Editing a nanobody against a BrnT family toxin

The target is a bacterial BrnT family toxin: MDDGSFQWDGDKAARNVAVHGITFETARSVFRDPFALEWTDTREAYGEERYVILGMVENRLLYVVYTLRGEAIRIISARGAEPQERRRYHDDNA

The starting binder is a nanobody: EVQLVESGGGVVQPGGSLRLSCAASGFSIKDYAMSWVRQAPGKGPEWVSSIGIPERIKLYADSVKGRFTISRDNSKNTLYLQMNSLRPEDTALYYCAKEVGRRGVLDYSSQGTLVTVSS

A model of the two together, with the target as the first chain:
Amino acid sequence: MDDGSFQWDGDKAARNVAVHGITFETARSVFRDPFALEWTDTREAYGEERYVILGMVENRLLYVVYTLRGEAIRIISARGAEPQERRRYHDDNA
Amino acid sequence: EVQLVESGGGVVQPGGSLRLSCAASGFSIKDYAMSWVRQAPGKGPEWVSSIGIPERIKLYADSVKGRFTISRDNSKNTLYLQMNSLRPEDTALYYCAKEVGRRGVLDYSSQGTLVTVSS
């Protein structure tokens, strides 16, 4: 899928639904959370930098991995947050 | 050492404009969501605006939509807040922050820059 603002691989999107129950259509709304946390994933450096956004969509906290293709956001994976990630988002102060 | 230095505040009349700057050092602002937060006298911190890692992702509090514009210049490692149509209720100490947080106060907050809007 490519609408100029967001992109993704159709096979990865289908696998993401099968594994995590989350559509990339839903995941794109994570960028509307003003309290989302974002950072660069520096653990992997294959060709492109990868970024993480951790944010709330419809009362679910999502962990979304993406890369940038020009102005477009390319979603790579989306899953529910794990307990440590929830603590970081809500009350993580240390 | 991570540092954020705000500037551009001042005293303006209602309806006036100011442009705030936030010069960052010790990290690259392109790699993080960046935010403006303000604190009026006797009140808690209030989130104003954020810019995501993708620059086109810009978010605003309802109280400032249509009047304020967040931007950044990655080559200068500097975050901006263009404030137009200023109102007395915009009077506050303005801080930039490295993360968007419901917590209000972020670890990398600096001394801020004071904006006073009075007739």

The site combines the target's hydrophobic Phe31, Pro34, Phe35 and Ile73 with its acidic Glu38, Glu49, Glu71 and Asp92. Both chains are numbered sequentially, without an antibody scheme. None of these binders has been made or tested, so structures and outcomes alike are predictions. Each step edits the best binder so far, called the template.

Q: Do glutamate in place of Asp31, methionine in place of Ile53 and tryptophan in place of Arg102 leave binding unchanged?

A: No, predicted binding drops sharply. In the template, Ile53 rests against target Glu38, Trp39 and Tyr51, Arg102 meets target Phe35, and Asp31 lies near the like charge of target Glu49. The variant cannot be placed reliably, and no single edit can be blamed.

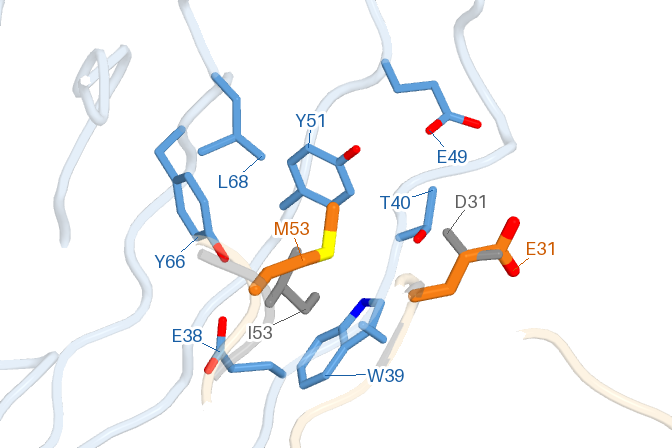
Methionine in place of Ile53 and glutamate in place of Asp31, overlaid on the template near target Glu38 and Glu49, with old side chains gray, new ones orange and target residues blue. Dashes in these pictures mark polar contacts in a single prediction; some don't hold up in repeat predictions, and the text doesn't count them.

Q: Is valine in place of Leu59 beneficial, detrimental or neutral?

A: Strongly detrimental, by prediction. Leucine lies against target Arg32 and Pro34, and with valine no dependable complex emerges. The shorter side chain may fail to reach this loop.

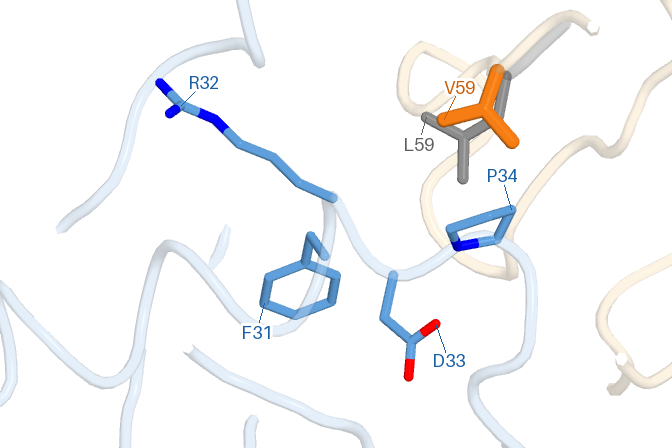
Valine in place of Leu59, beside target Arg32 and Pro34.

Q: Should I expect tyrosine in place of Leu59 to boost binding?

A: Yes, a boost is predicted, and this becomes the template. Tyrosine keeps leucine's contacts, extends them to target Phe31 and Asp33, and hydrogen-bonds to the backbone of that phenylalanine. A ring tipped with a hydroxyl seems to suit a loop offering both nonpolar surface and exposed backbone.

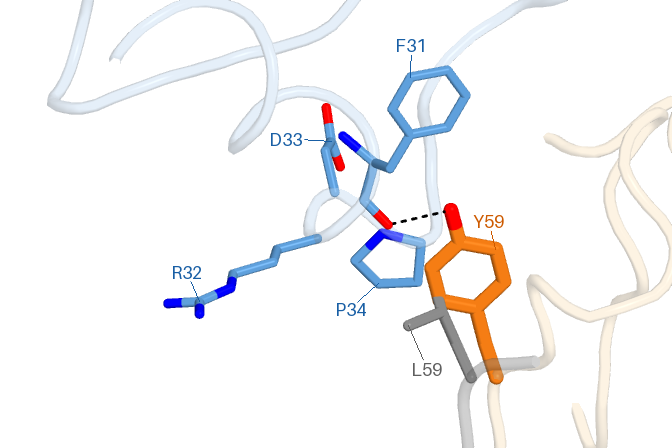
Tyrosine in place of Leu59, beside target Phe31 through Pro34.

Q: With tyrosine in place of Gly52, aspartate in place of Pro54 and tyrosine in place of Ile57, how does the binder compare with the template?

A: It is predicted to bind far worse, with no reliable placement. Pro54 and Ile57 both cover target Phe31 and Ile73 in the template. Burying a charge there could be costly, as could crowding from the new rings.

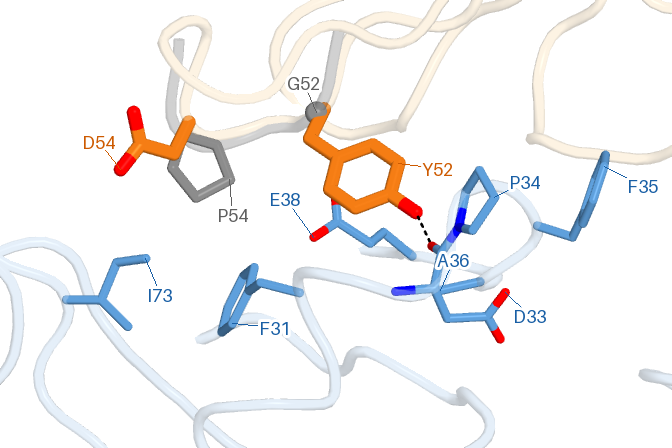
Aspartate in place of Pro54 and tyrosine in place of Gly52, near target Phe31, Glu38 and Ile73.

Q: Do arginine in place of Gly52, asparagine in place of Arg56 and leucine in place of Tyr59 leave binding unchanged?

A: No, computed binding falls steeply. The edits undo the tyrosine gain and remove an arginine that hydrogen-bonds to the backbone of target Ser5 and Glu71. The complex is too uncertain to show what Arg52 does.

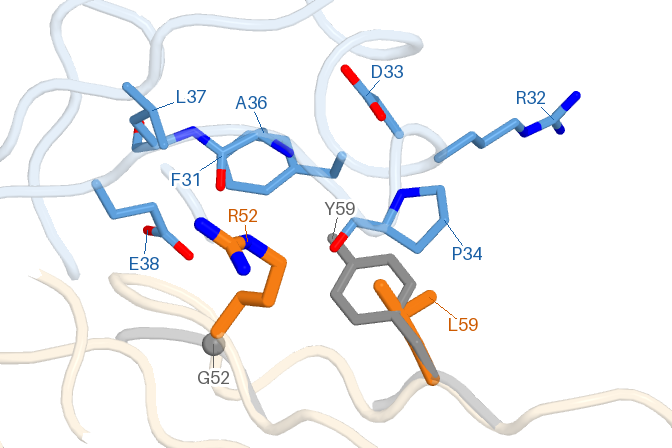
Leucine in place of Tyr59 and arginine in place of Gly52, overlaid on the template near target Pro34 and Glu38.

Q: Which label fits asparagine in place of Arg56, leucine in place of Gly101 and glycine in place of Arg102: beneficial, detrimental or neutral?

A: Detrimental, in the model. Asn56 loses arginine's backbone bonds and only grazes target Glu71. Gly102 gives up packing against target Phe35 and a bond to target Asn93, while Leu101 adds no firm contact in return.

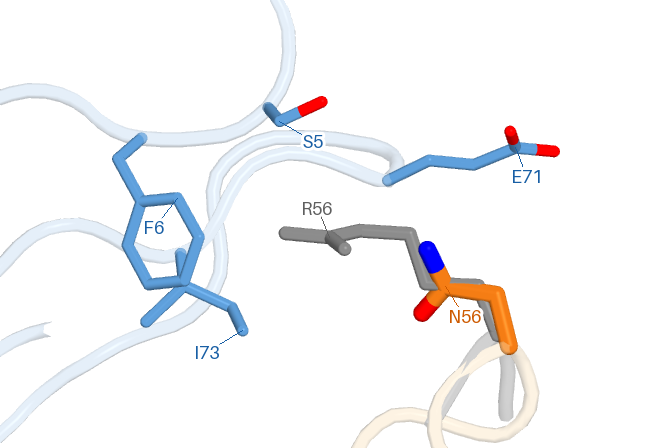
Asparagine in place of Arg56, near target Ser5 and Glu71.

Q: Should I expect a boost from arginine in place of Lys30, histidine in place of Asp31 and arginine in place of Gly104?

A: Yes, predicted binding improves, and all three carry forward. His31 hydrogen-bonds to target Glu49, which aspartate does not. Neither new arginine makes a firm contact, but the binder's Arg102 and Arg103 now engage target Asp92. A more positive binder plausibly suits these acidic patches.

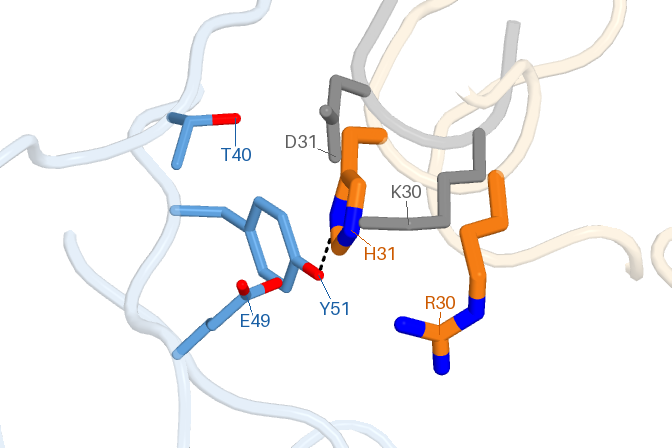
Histidine in place of Asp31 and arginine in place of Lys30, near target Glu49 and Tyr51.

Q: Following arginine in place of Gly52, alanine in place of Pro54 and alanine in place of Gly101, how does binding compare?

A: It is predicted to be better, making this the template. Where glycine only brushes target Glu38, Arg52 forms a salt bridge, and it also hydrogen-bonds to the backbone of target Asp33, Pro34 and Ala36. Ala54 keeps target Ile73 but releases target Tyr66 and Leu68, and Ala101 hardly touches anything. The gain belongs to the three together.

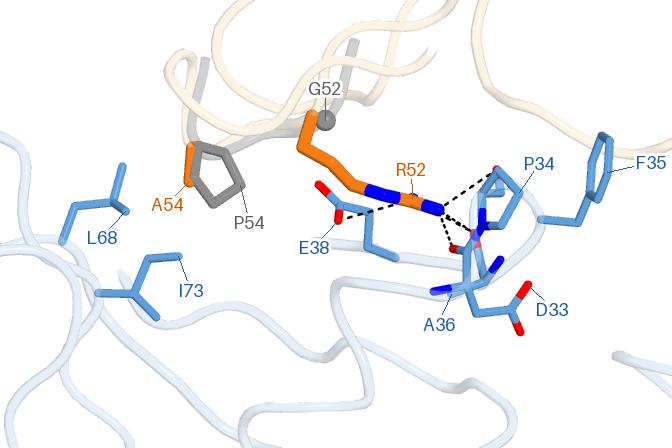
Arginine in place of Gly52 and alanine in place of Pro54, near target Ala36, Glu38 and Ile73.

Q: Does glutamine in place of Arg52 leave binding unchanged?

A: No, modelled binding goes far down. Glutamine still leans on target Glu38 but loses the salt bridge and backbone bonds, suggesting that polarity cannot stand in for arginine's charge and reach.

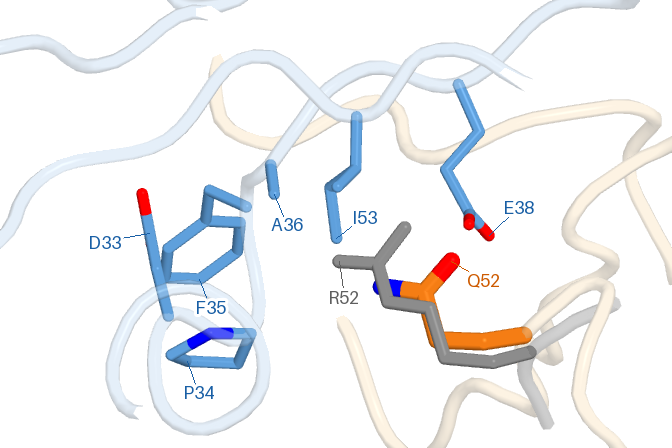
Glutamine in place of Arg52, near target Ala36 and Glu38.

Q: Taken together, are leucine in place of Ile53, asparagine in place of Tyr59 and asparagine in place of Arg102 beneficial, detrimental or neutral?

A: Severely detrimental, by prediction, and no trustworthy complex results. The original side chains cover target Tyr51, Pro34 and Phe35 respectively, so packing may suffer in several places at once.

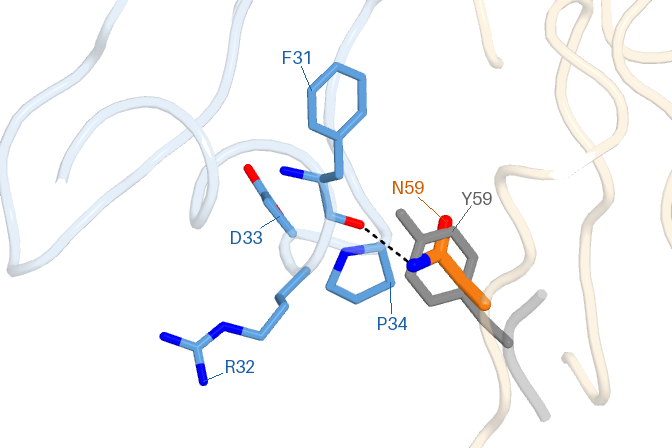
Asparagine in place of Tyr59, beside target Phe31 through Pro34.

Q: Should I expect isoleucine in place of Arg30, arginine in place of Ala33 and leucine in place of Arg52 to boost binding?

A: No, expect a decline. Leu52 keeps only the packing against target Glu38, and Ile30 makes no lasting contact. Arg33 takes over the backbone bonds to target Pro34 and Ala36, perhaps compensating in part, but forms no salt bridge.

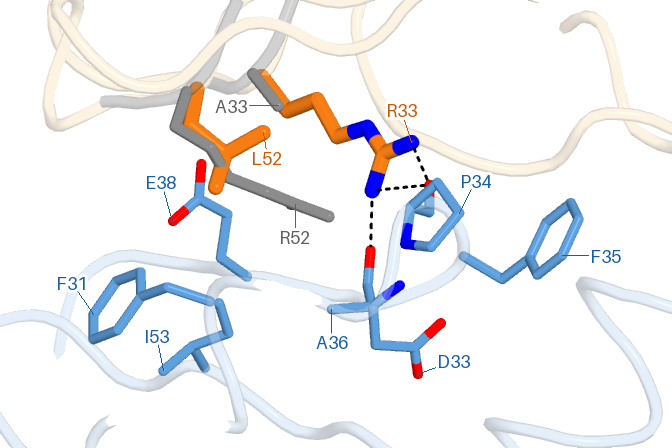
Leucine in place of Arg52 and arginine in place of Ala33, near target Pro34, Ala36 and Glu38.

Q: With glycine in place of Arg52, proline in place of Glu55 and phenylalanine in place of Arg104, how does the binder compare?

A: It is predicted to bind comparably, and the template stays. Arg52's bonds vanish, as does the salt bridge that Arg104 by now makes with target Asp92. Neither Pro55 nor Phe104 holds on to the target, so the contacts do not explain this tolerance.

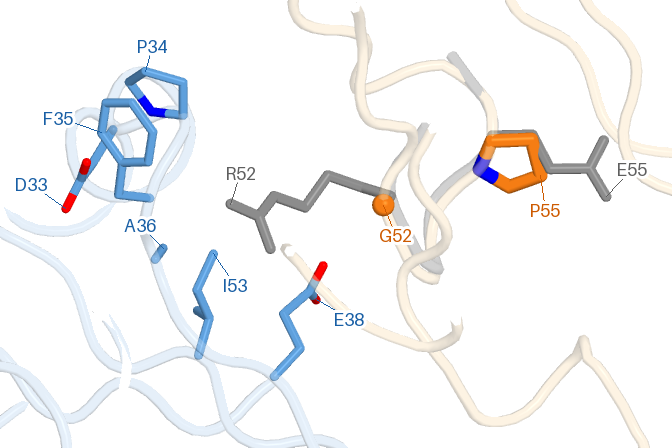
Glycine in place of Arg52 and proline in place of Glu55, with target Pro34 and Glu38.

Q: Do lysine in place of Arg56, arginine in place of Tyr59 and arginine in place of Ala101 leave binding unchanged?

A: No, predicted binding is much weaker. Arg59 merely skims target Pro34, Lys56 lacks the salt bridge to target Glu71, and the binder's Arg52 loses some backbone bonds. Arg101 pairs with target Asp92 but also approaches the target's positive Arg88, which may offset that gain.

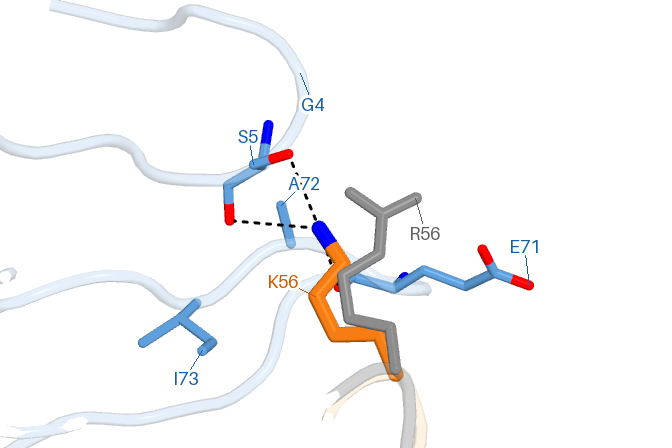
Lysine in place of Arg56, near target Ser5, Glu71 and Ile73.

Q: Is tyrosine in place of Ile53 beneficial, detrimental or neutral?

A: Highly detrimental, as computed. Tyrosine still contacts target Glu38 and Tyr51, but the backbone hydrogen bond to that glutamate disappears. The bulky ring probably displaces the binder's loop, since Arg56 on that loop also loses its bond to target Ser5.

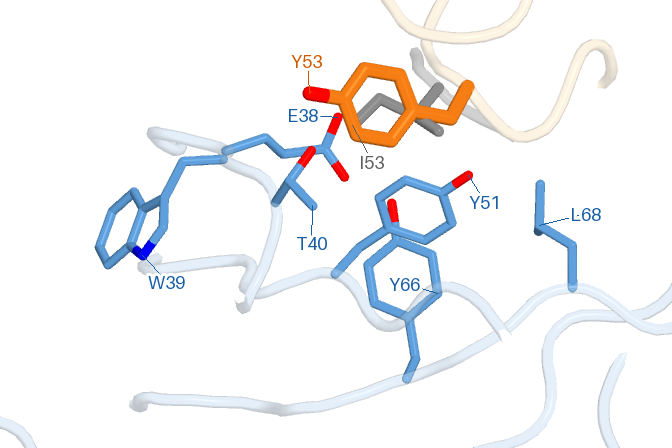
Tyrosine in place of Ile53, near target Glu38 and Tyr51.

Q: Should I expect a boost from phenylalanine in place of Ile57, aspartate in place of Tyr59 and glycine in place of Val100?

A: No, expect a large decline. Phe57 adds contact with target Phe6, but Asp59 loses tyrosine's packing and its bond to target Phe31, and Gly100 lets go of target Phe35. The losses apparently outweigh the addition.

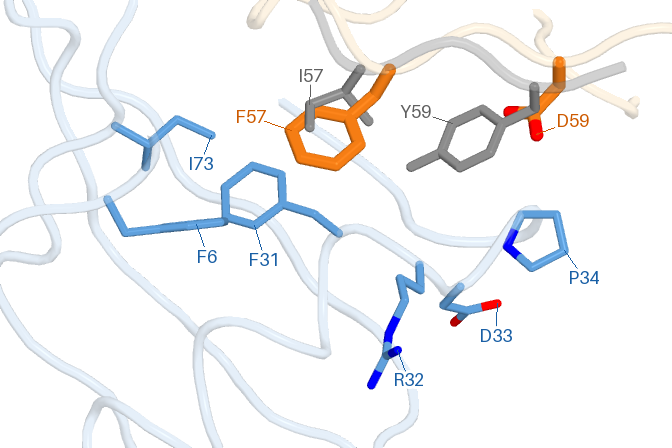
Phenylalanine in place of Ile57 and aspartate in place of Tyr59, near target Phe6, Phe31 and Pro34.

Q: Following asparagine in place of Arg103, how does binding compare?

A: It is predicted to be about the same, so the template stays. Packing against target Ala94 gives way to a hydrogen bond with its backbone, seemingly an even trade at the end of the target chain.

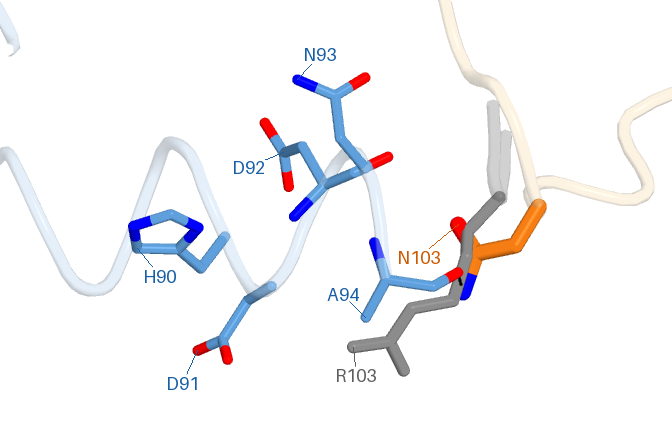
Asparagine in place of Arg103, near target Asp92 and Ala94.

Q: Do asparagine in place of His31, tryptophan in place of Tyr59 and lysine in place of Arg102 leave binding unchanged?

A: No, modelled binding goes down. Trp59 covers target Arg32 and Pro34 without bonding to target Phe31. Asn31 keeps the bond to target Tyr51 but leaves target Glu49, and Lys102 keeps target Phe35 but loses the bond to target Asn93. Each replacement seems to do only part of the job.

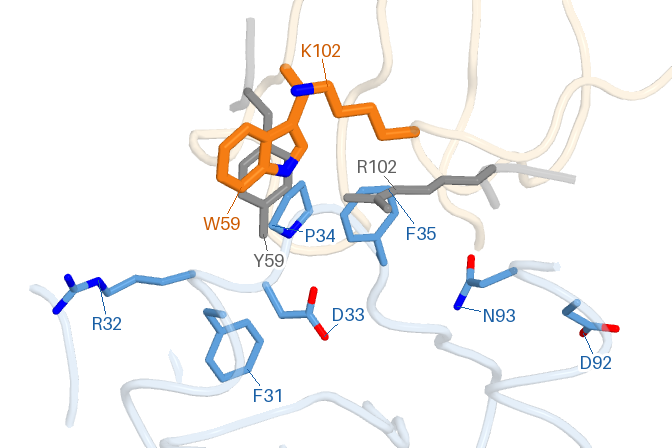
Tryptophan in place of Tyr59 and lysine in place of Arg102, near target Pro34, Phe35 and Asn93.

Q: Are glutamate in place of His31, glycine in place of Arg52 and glycine in place of Arg104 beneficial, detrimental or neutral?

A: Detrimental, by prediction. The glycines forfeit salt bridges to target Glu38 and Asp92, and Glu31 exchanges histidine's contacts for a backbone bond to target Thr40. The binder's Glu99 newly pairs with target Arg88, but the shift toward negative charge probably suits this site poorly.

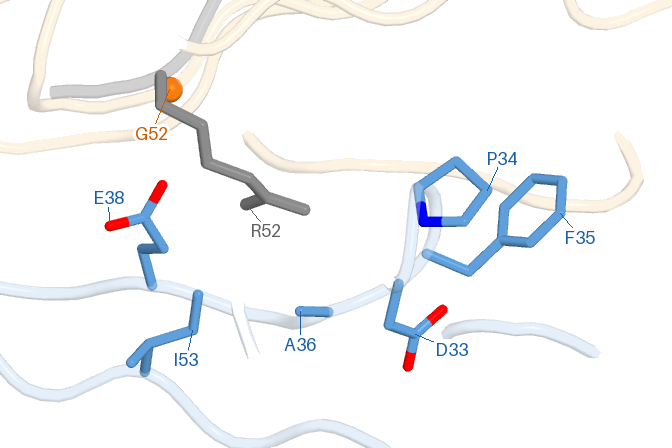
Glycine in place of Arg52, near target Ala36 and Glu38.

The best design, predicted to bind far better than the start and with a confidently modelled interface, comes from the eighth step: EVQLVESGGGVVQPGGSLRLSCAASGFSIRHYAMSWVRQAPGKGPEWVSSIRIAERIKYYADSVKGRFTISRDNSKNTLYLQMNSLRPEDTALYYCAKEVARRRVLDYSSQGTLVTVSS

It carries forward Arg30, His31, Arg52, Ala54, Tyr59, Ala101 and Arg104.

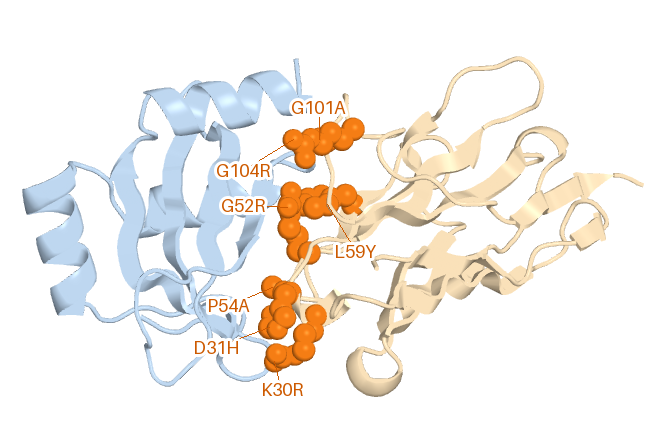
The final complex, with the target pale blue, the binder pale orange and side chains that differ from the start as orange spheres.

What does this target want? The predictions most clearly favor tyrosine at binder position 59, covering the target loop from Phe31 to Pro34, and isoleucine at 53, preserving a backbone bond to target Glu38. At binder position 52 they favor arginine, which reaches both that glutamate and the nearby backbone, although glycine is tolerated in one combination.

Evidence from grouped edits is weaker. It favors His31 beside target Glu49, nonpolar residues at 54 and 57 over target Ile73, Arg56 toward target Ser5 and Glu71, and Val100 and Arg102 against target Phe35. Positive charge near target Asp92 may help, though the binder's Arg103 and Arg104 each appear replaceable. The predictions argue against a short or charged side chain at binder position 59, a bulky ring at 53, glutamine at 52, and new acidic residues facing this site.